# Reading an antibody interface with a DUF5348 protein

Target, a DUF5348 domain-containing protein from Paenibacillaceae (possibly a single domain of it): MKSPKTTKATFILKYDNGIDRWGYPLDNEDWSKDYFHCGDVFLLKIGEQMLKCHIEMDNDWYIISGNQRFRLHPREHYEIIIL

Starting antibody Fv: VH: EVQLVQSGPELKKPGASVKVSCKASGYLFTDSLINWVRQAPGQGLEWMGWIKARTGKTTYADDFKGRFVFSLDTSVSTAYLQISSLKAEDTAVYYCERRPGPRNWGQGTLVTVSS VL: DIQVTQSPSSLSASVGDRVTITCITSTDVDDYLNWYQQKPGKVPKLLISGADILKPGVPSRFSGSGSGTDFTLTISSLQPEDVATYYCLQRDFSTSTFGQGTKVEIK

Computed backbone of the complex, before any changes:
């Protein structure tokens, strides 16, 4: 018997250096049509856990979960689930 | 294409005030962070601070807390820098810079303060 | 505010030379450091973000390296069009600080 798992698609959050925004690829050659804007919400995958967060930008792009904030590093890729 | 167009040069006497404008076009203004940067003649760049168009939240560098005020008019997609009690040392070019985006600088506004 | 010390303040080199410019920050800023180029009479241009991410359209002879407190901008083969003043900018969450600049000239 398999444990229940989320059926929502997992995407790879990546920095688009050309437009200075975070987004995720939909297929081999396309990005999502809706790059993230300040205030947008998603789940960030950390191991087997999912962290609900929203994205913001001051000097750098970062995410907020609760009262904690974390810089997004442009060279890193993050696993996310779109809500 | 995103563009930032700043107001023209200003010649002021010490003690006066000035308001520099930075008008944005070609994008959603409320999805912006506007930096202000100063460059005195023959000198380097100085970061002054920023204002978030979405919230109006501001941050100022230590040397620019006081006489320097950032503001917005979202109905005309414009950010403003107001400098009160002008001093000769305020003579500089003032730039606005917008994020996010690949082309982010206004052309600069020369403010000259002389007696 | 974080202090940023850029060196040298100026340099003169021949076309084809390798040029290195350094920035040292007063505290660990991870990789949140940008490099800008400003040609005389022009607005600054962002060359490199995040210490080593080359912006689109910037020639590949430019590169950045470093993390923490020590950062370097390198021009692998100086060209005449590279005559400019170069600035690093430290970007903390809420504040930024420019280095004092490095003027690059051709001999």
């Amino acid at each position: 018997m398999k444990s229940p798992k989320t059926t929502k698609a997992t995407f790879i959050l990546k920095y688009d250096n050309g437009i200075d925004r975070w987004g995720y690829p939909l297929d081999n050659e396309d990005w999502s049509k809706d790059y993230f804007h300040c205030g947008d919400v998603f789940l960030l995958k950390i191991g087997e856990q999912m962290l609900k967060c929203h994205i913001e930008m001051d000097n750098d792009w970062y995410i907020i979960s609760g009262n904690q904030r974390f810089r997004l590093h442009p060279r890193e890729h993050y696993e996310i689930i779109i809500l | 294409e995103v563009q930032l167009v700043q107001s023209g040069p200003e010649l002021k006497k010490p003690g006066a005030s000035v308001k520099v404008s930075c008008k944005a076009s070609g994008y959603l203004f409320t999805d912006s962070l506007i930096n202000w940067v100063r460059q005195a003649p023959g000198q380097g760049l100085e970061w002054m601070g920023w204002i978030k168009a979405r919230t109006g939240k501001t941050t100022y560098a230590d040397d620019f807390k006081g006489r320097f005020v950032f503001s917005l008019d979202t109905s005309v997609s414009t950010a403003y820098l107001q400098i009160s009690s002008l001093k000769a040392e305020d003579t500089a070019v003032y730039y606005c810079e917008r994020r996010p985006g690949p082309r982010n600088w206004g052309q600069g506004t020369l403010v000259t303060v002389s007696s | 505010d974080i202090q940023v010390t850029q060196s040298p303040s100026s340099l003169s080199a021949s076309v084809g030379d390798r040029v290195t410019i350094t920035c040292i920050t007063s505290t660990d800023v991870d990789d949140y450091l940008n490099w800008y180029q400003q040609k005389p009479g022009k607005v600054p241009k962002l060359l490199i973000s995040g210490a080593d991410i080359l912006k689109p359209g910037v020639p590949s002879r430019f590169s950045g390296s470093g993390s923490g407190t020590d950062f370097t901008l390198t021009i692998s083969s100086l060209q005449p069009e590279d005559v400019a003043t170069y600035y690093c900018l430290q970007r903390d969450f809420s504040t930024s600080t420019f280095g004092q600049g490095t003027k690059v000239e051709i001999k």

## The site

Antibody residues are marked HC for heavy chain or LC for light chain, and numbering is sequential along each chain shown. The structures and outcomes are computed rather than measured, so read every effect on binding as a prediction.

The site centres on the largely acidic target stretch from Glu56 to Tyr62, which faces the HC binding loops (CDRs) and LC CDR3. Beside it, target Ile19, Asp20 and Arg21 meet HC CDR3, while target His37 and Cys38 lie by the other HC loops. Target Tyr15, Asn17 and the basic stretch from Arg69 to Arg75 form a rim facing the LC.

Each mutant is compared with the baseline, the best design so far, which at first is the starting Fv. Its swaps are carried forward only if it becomes the new baseline.

## HC CDR3 and the rim

Problem: What happens with HC Gly101 to Leu, in CDR3?

Solution: The swap is predicted to be harmful. The glycine makes a backbone-to-backbone hydrogen bond with target Ile19, and the mutant cannot be placed reliably. Leucine may restrict the loop shape needed for that bond, but this is only an inference.

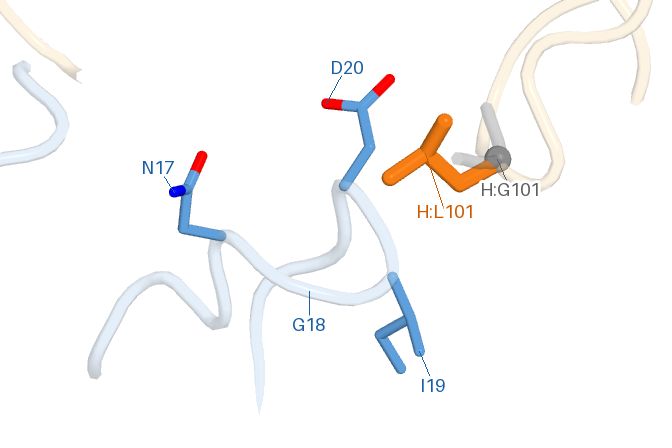
HC Gly101 to Leu, with the old residue in gray, the new side chain in orange and target Asn17, Gly18, Ile19 and Asp20 in blue. These views use one predicted model apiece and draw its polar contacts as dashes; the text counts only contacts that most of the models share.

Problem: How does HC Pro100 to Asp, in CDR3, fare together with LC Asp31 to Ser, in CDR1?

Solution: The mutant scores below the baseline. The proline nestles against target Asp20, Arg21, Met57 and Trp61, and LC Asp31 forms a salt bridge with target Arg75. The new contacts are uncertain. An acid beside target Asp20 could be costly, as could losing the salt bridge, and the pair does not separate these effects.

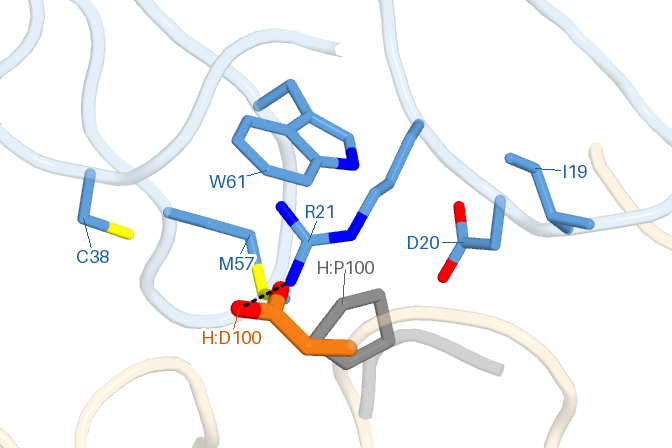
HC Pro100 to Asp, with target Asp20, Arg21, Met57 and Trp61.

Problem: What is the effect of LC Ile53 to Met, in CDR2?

Solution: The mutant is predicted to bind better and becomes the baseline. Isoleucine touches target Asn17, Pro74 and Arg75, whereas methionine keeps only Pro74. LC Ser49 gains a hydrogen bond to target Asn17 as LC Lys55 loses its bond and packing with that side chain. A flexible, unbranched, neutral residue may let the loop settle more comfortably, even with fewer direct partners.

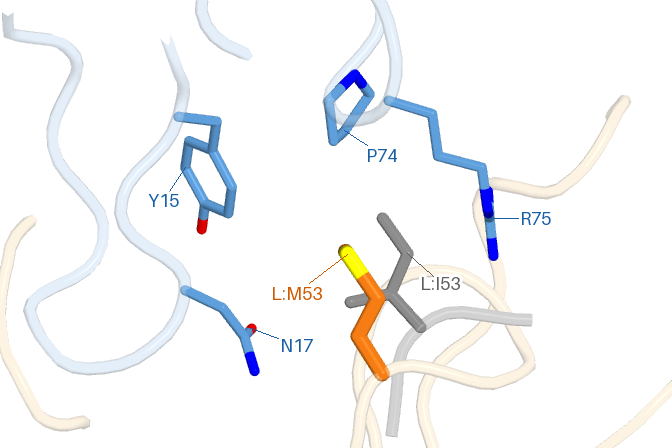
LC Ile53 to Met, with target Tyr15, Asn17, Pro74 and Arg75.

Problem: What follows from LC Met53 to Arg?

Solution: This is a poorer predicted binder. Arginine keeps the contact with target Pro74 and reaches target Tyr15 and Asn17, while LC Lys55 regains its hydrogen bond to the latter. However, the new positive charge lies near target Arg75, and repulsion may outweigh the added contacts.

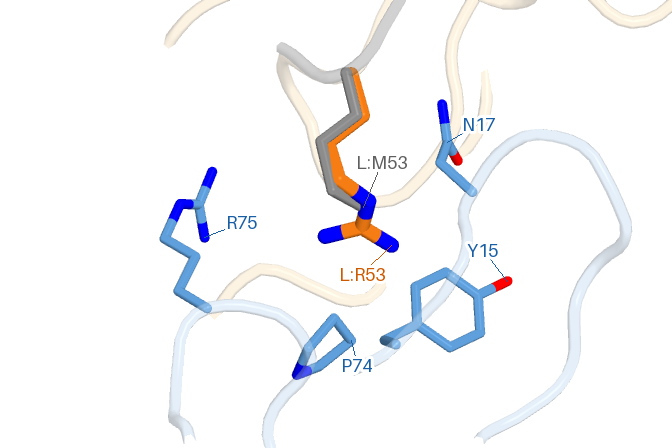
LC Met53 to Arg, beside target Tyr15, Asn17, Pro74 and Arg75.

Problem: How does LC Asp30 to Asn, in CDR1, compare with the baseline?

Solution: It scores about the same and is not kept. Both acid and amide only graze target His73, so the charge seems to contribute little in this arrangement.

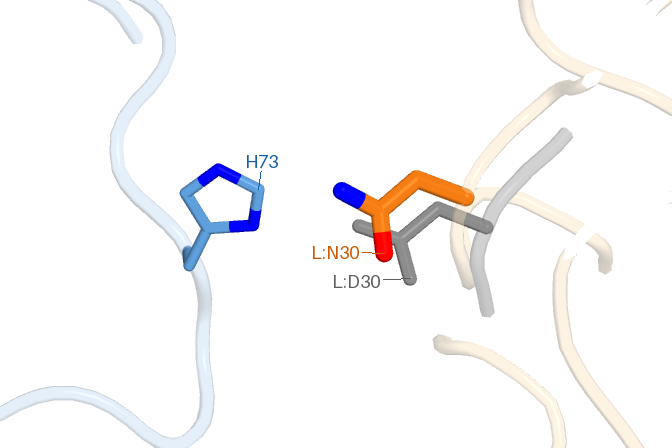
LC Asp30 to Asn, near target His73.

Problem: What does HC Pro100 to Trp do?

Solution: The mutant is predicted to bind far worse. Proline's fit against target Asp20, Arg21, Met57 and Trp61 gives way to a complex with no dependable arrangement. Because this swap is made alone, it shows that the position is sensitive. The indole may be too bulky, or the loop may need proline's rigidity.

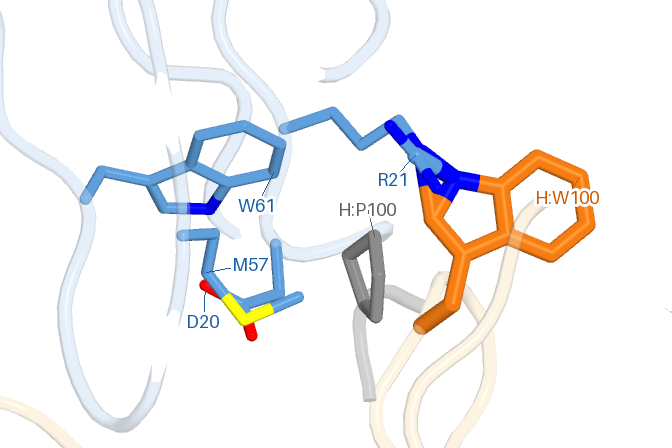
HC Pro100 to Trp, with target Asp20, Arg21, Met57 and Trp61.

Problem: What comes of pairing LC Tyr32 to Leu, in CDR1, with LC Asp52 to Ser, in CDR2?

Solution: The pair is predicted to be harmless, and the baseline stands. Leucine lies against target Asp60 and Arg71 as tyrosine does, and serine replaces the salt bridge to target Arg75 with a hydrogen bond. LC Asp30 and LC Asp31 gain salt bridges to target Arg71, while LC Arg91 loses its bridge to target Asp60. The gains and losses plausibly cancel.

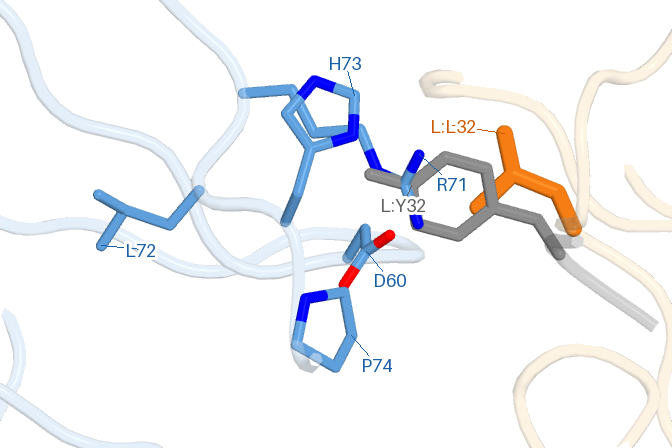
LC Tyr32 to Leu, with target Asp60 and Arg71 through Pro74.

Problem: How does HC Pro100 to Phe fare alongside LC Ser94 to Asn, each in its chain's CDR3?

Solution: The mutant is inferior by the score. It gives up the proline seated against target Met57 and Trp61, and a serine that merely brushes target Asn59. No trustworthy structure shows the replacements. The tryptophan result casts suspicion on the aromatic ring, but neither swap is tested alone.

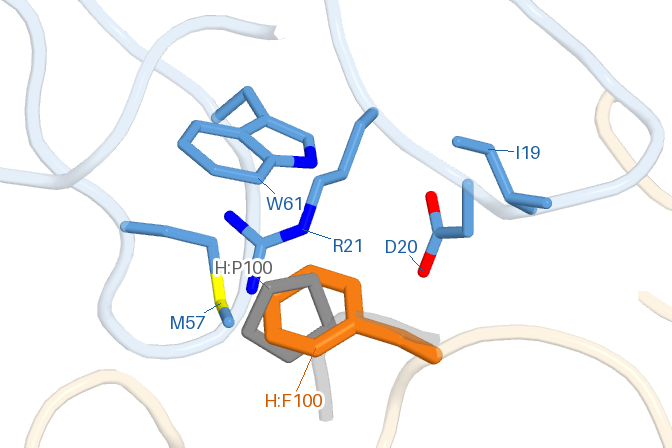
HC Pro100 to Phe, with target Ile19, Asp20, Arg21, Met57 and Trp61.

Problem: What about HC Pro100 to Ser with LC Leu54 to Phe, in CDR2?

Solution: This mutant scores far below the baseline. Its placement is too uncertain to interpret. LC Leu54 bonds to target Asn17 through its backbone, which phenylalanine could in principle also do, whereas serine lacks the nonpolar ring that proline presents to target Met57 and Trp61. Either swap may contribute, but a need for proline's shape and stiffness would fit all the mutants at HC position 100 better than bulk alone.

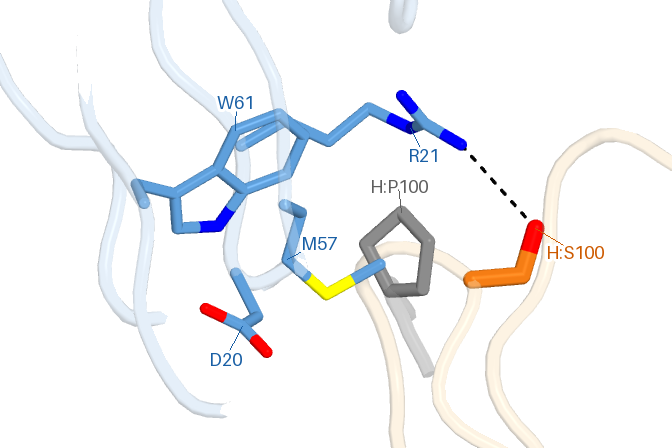
HC Pro100 to Ser, with target Asp20, Arg21, Met57 and Trp61.

## The acidic centre

Problem: What is the result of HC Arg99 to Lys, in CDR3?

Solution: Predicted binding is essentially unchanged, so arginine stays. Lysine preserves the salt bridge to target Asp20, the contact with target Met57 and the hydrogen bond to the backbone of target Asn59. It also leans on that asparagine, and LC Lys55 gains a hydrogen bond to target Asn17. Either long, positive side chain appears to serve.

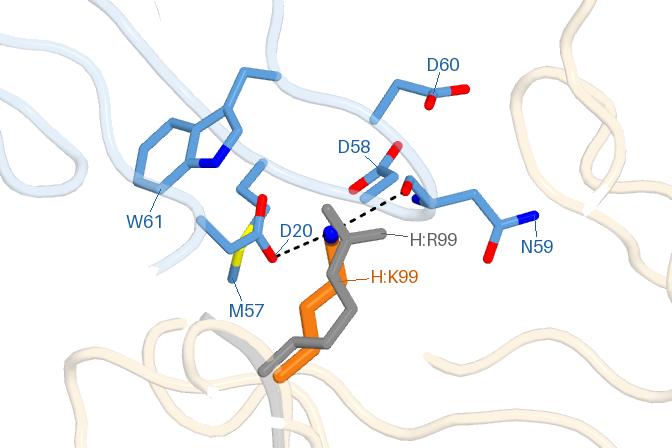
HC Arg99 to Lys, with target Asp20 and Met57 through Trp61.

Problem: What happens with HC Leu33 to Thr, in CDR1?

Solution: The swap is predicted to be helpful and joins the baseline. Leucine simply rests against target Met57 and Asp58. Threonine still touches Asp58 and hydrogen-bonds to the backbone of both, which suggests that a small polar group suits this exposed main chain.

The surroundings shift too. HC Trp50 reaches target Asn59, and HC Arg99 gains packing and a salt bridge with target Asp60, which LC Tyr32 no longer touches.

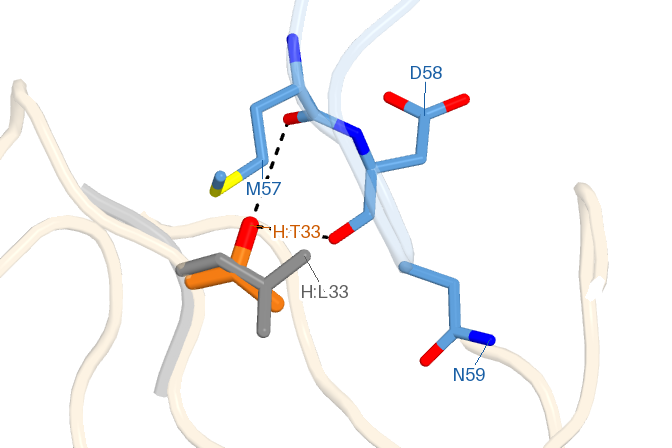
HC Leu33 to Thr, with target Met57, Asp58 and Asn59.

## Around target Arg71 and His73

Problem: How does LC Asp30 to Phe fare?

Solution: It scores level with the baseline and is not adopted. The aspartate now lies against target His73, and phenylalanine does likewise, while LC Asp52 adds contact with target Arg75. This edge position seems to accept very different chemistry.

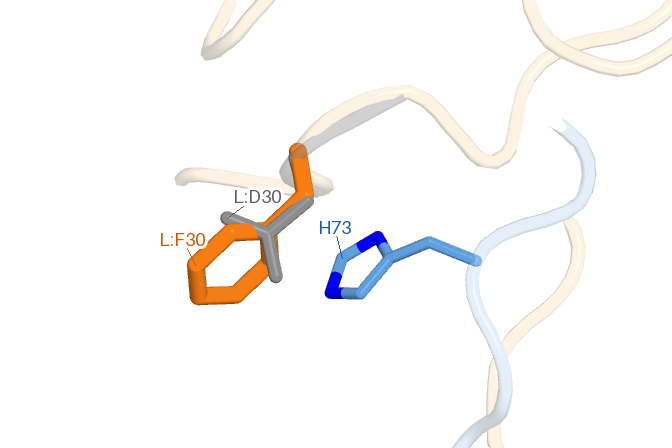
LC Asp30 to Phe, beside target His73.

Problem: What does LC Asp92 to Asn, in CDR3, do?

Solution: The swap is predicted to be harmless, leaving the baseline in place. Both residues hydrogen-bond to target Asn59 through their own backbone, which probably explains why the side-chain charge matters little.

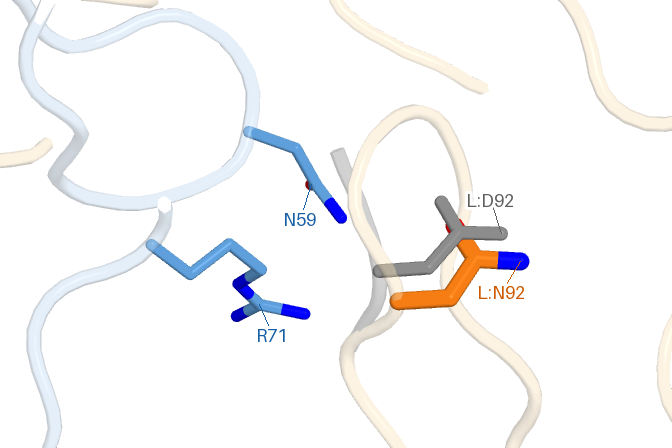
LC Asp92 to Asn, with target Asn59 and Arg71.

Problem: What is the effect of LC Tyr32 to Ala?

Solution: The mutant is predicted to bind about as well, and the baseline holds. Tyrosine here lies along target Arg71, His73 and Pro74, with hydrogen bonds to target His73 and the backbone of target Leu72. Alanine hardly reaches target Arg71, and LC Arg91 loses its backbone bond to that residue.

In exchange, LC Asp31 forms a salt bridge with target Arg71, and LC Asp30 trades packing against target His73 for a hydrogen bond. The neighbours apparently make up for the missing ring.

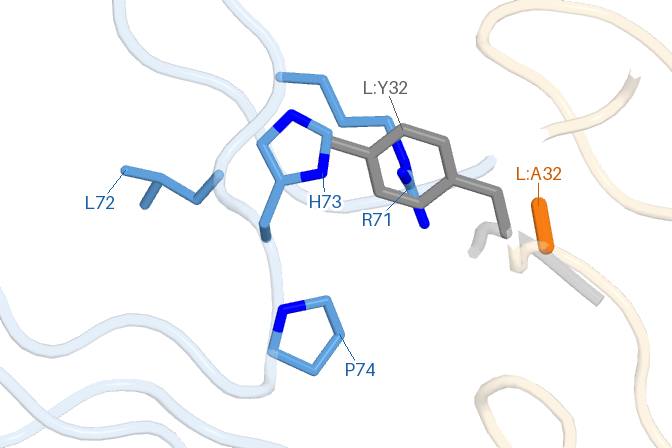
LC Tyr32 to Ala, with target Arg71, Leu72, His73 and Pro74.

Problem: What follows from combining LC Asp31 to Asn with LC Asp92 to Ser?

Solution: The score is much the same, and neither swap is kept. LC position 31 exchanges its salt bridge with target Arg75 for packing and a hydrogen bond with target His73, which loses contact with LC Asp30 and LC Tyr32. The serine retains the backbone bond to target Asn59. Again the rim seems able to change partners at little cost.

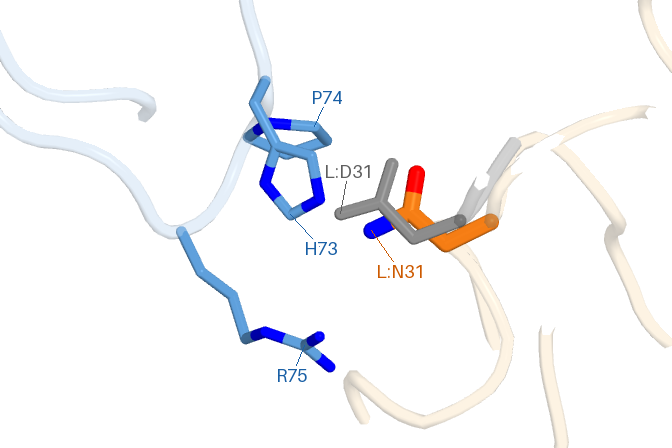
LC Asp31 to Asn, with target His73, Pro74 and Arg75.

## The CDR2 loops and the flanks of the site

Problem: How does HC Ala53 to Val, in CDR2, fare together with LC Tyr32 to Thr?

Solution: The mutant is superior by the score and becomes the baseline. Neither residue at HC position 53 touches the target consistently. Threonine keeps only tyrosine's contact with target Arg71, which gains salt bridges from LC Asp30 and LC Asp31. LC Asp30 also switches from packing to hydrogen bonding with target His73, while LC Met53 leaves target Asn17 and LC Arg91 loses its backbone bond to target Arg71.

Threonine may make room for the acids, or valine may steady its own loop. Alanine at LC position 32 produces a similar rearrangement without a gain, so the contacts do not settle which swap helps.

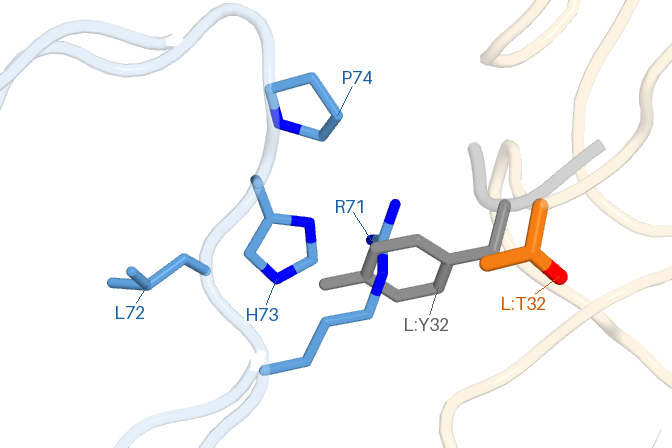
LC Tyr32 to Thr, with target Arg71, Leu72, His73 and Pro74.

Problem: What comes of HC Arg54 to Tyr, in CDR2?

Solution: The mutant is a comparable predicted binder and is not carried forward. Arginine's salt bridge with target Glu56 disappears, and tyrosine finds no lasting partner. HC Lys52 also pairs with that glutamate, which may make the arginine dispensable.

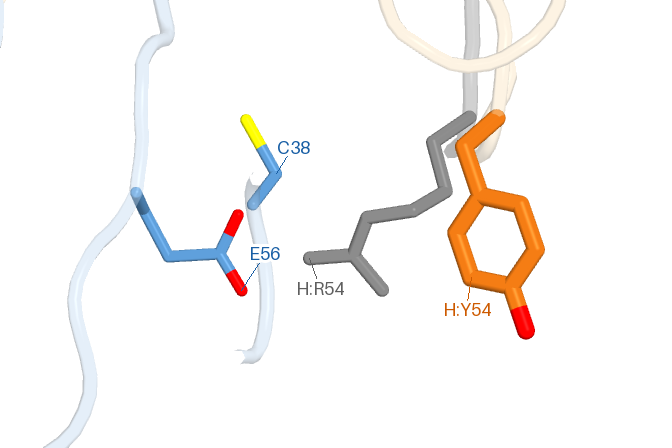
HC Arg54 to Tyr, with target Cys38 and Glu56.

Problem: What does LC Met53 to Arg do on the present baseline?

Solution: The mutant is predicted to bind worse. Methionine now rests against target Tyr15 and Pro74. Arginine instead touches target Asn17 and Pro74 and hydrogen-bonds to the proline's backbone, while LC Phe93 loses contact with target Asp60. No close approach of like charges appears this time, so a preference for a flexible nonpolar side chain fits both arginine results better than direct repulsion alone.

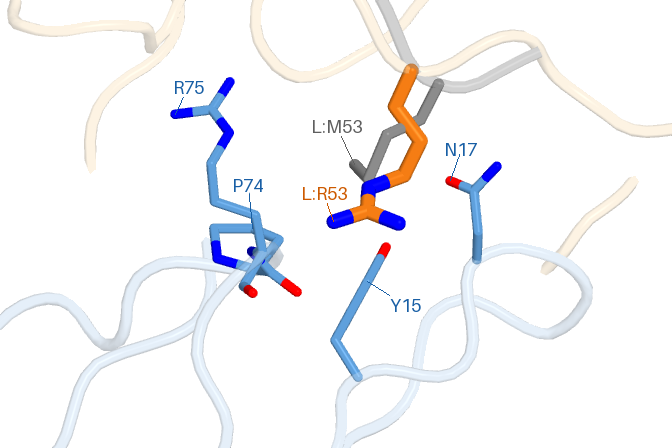
LC Met53 to Arg, with target Tyr15, Asn17, Pro74 and Arg75.

## The whole interface

The best design overall: VH: EVQLVQSGPELKKPGASVKVSCKASGYLFTDSTINWVRQAPGQGLEWMGWIKVRTGKTTYADDFKGRFVFSLDTSVSTAYLQISSLKAEDTAVYYCERRPGPRNWGQGTLVTVSS VL: DIQVTQSPSSLSASVGDRVTITCITSTDVDDTLNWYQQKPGKVPKLLISGADMLKPGVPSRFSGSGSGTDFTLTISSLQPEDVATYYCLQRDFSTSTFGQGTKVEIK

It carries HC Leu33 to Thr, HC Ala53 to Val, LC Tyr32 to Thr and LC Ile53 to Met. It scores far above the starting Fv, and its interface is predicted with moderate confidence.

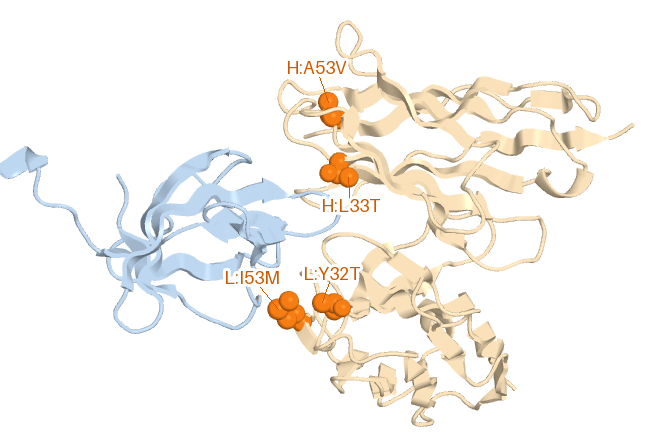
The final complex, with the target in pale blue, the binder in pale orange and the side chains that differ from the start as orange spheres.

At the acidic centre, the predictions favor hydrogen bonds to the target backbone, surrounded by positive charge. A small hydroxyl side chain at HC position 33 suits the main chain of target Met57 and Asp58. HC Lys52 pairs with target Glu56 and Asp58, and either arginine or lysine at HC position 99 serves target Asp20. LC CDR3 holds target Asn59 largely through backbone bonds, leaving some freedom at LC position 92.

On the rim, they favor flexible, neutral methionine at LC position 53, against target Tyr15 and Pro74. LC position 32 needs no aromatic ring, and threonine there is favored in combination with HC Val53, with nearby LC acids meeting target Arg71 and Arg75. LC position 30 and HC position 54 tolerate the replacements tried.

The predictions argue against arginine at LC position 53 and against disturbing the tip of HC CDR3. They favor keeping the compact, rigid HC Pro100 against target Met57 and Trp61, with HC Gly101 beside it bonding to the backbone of target Ile19.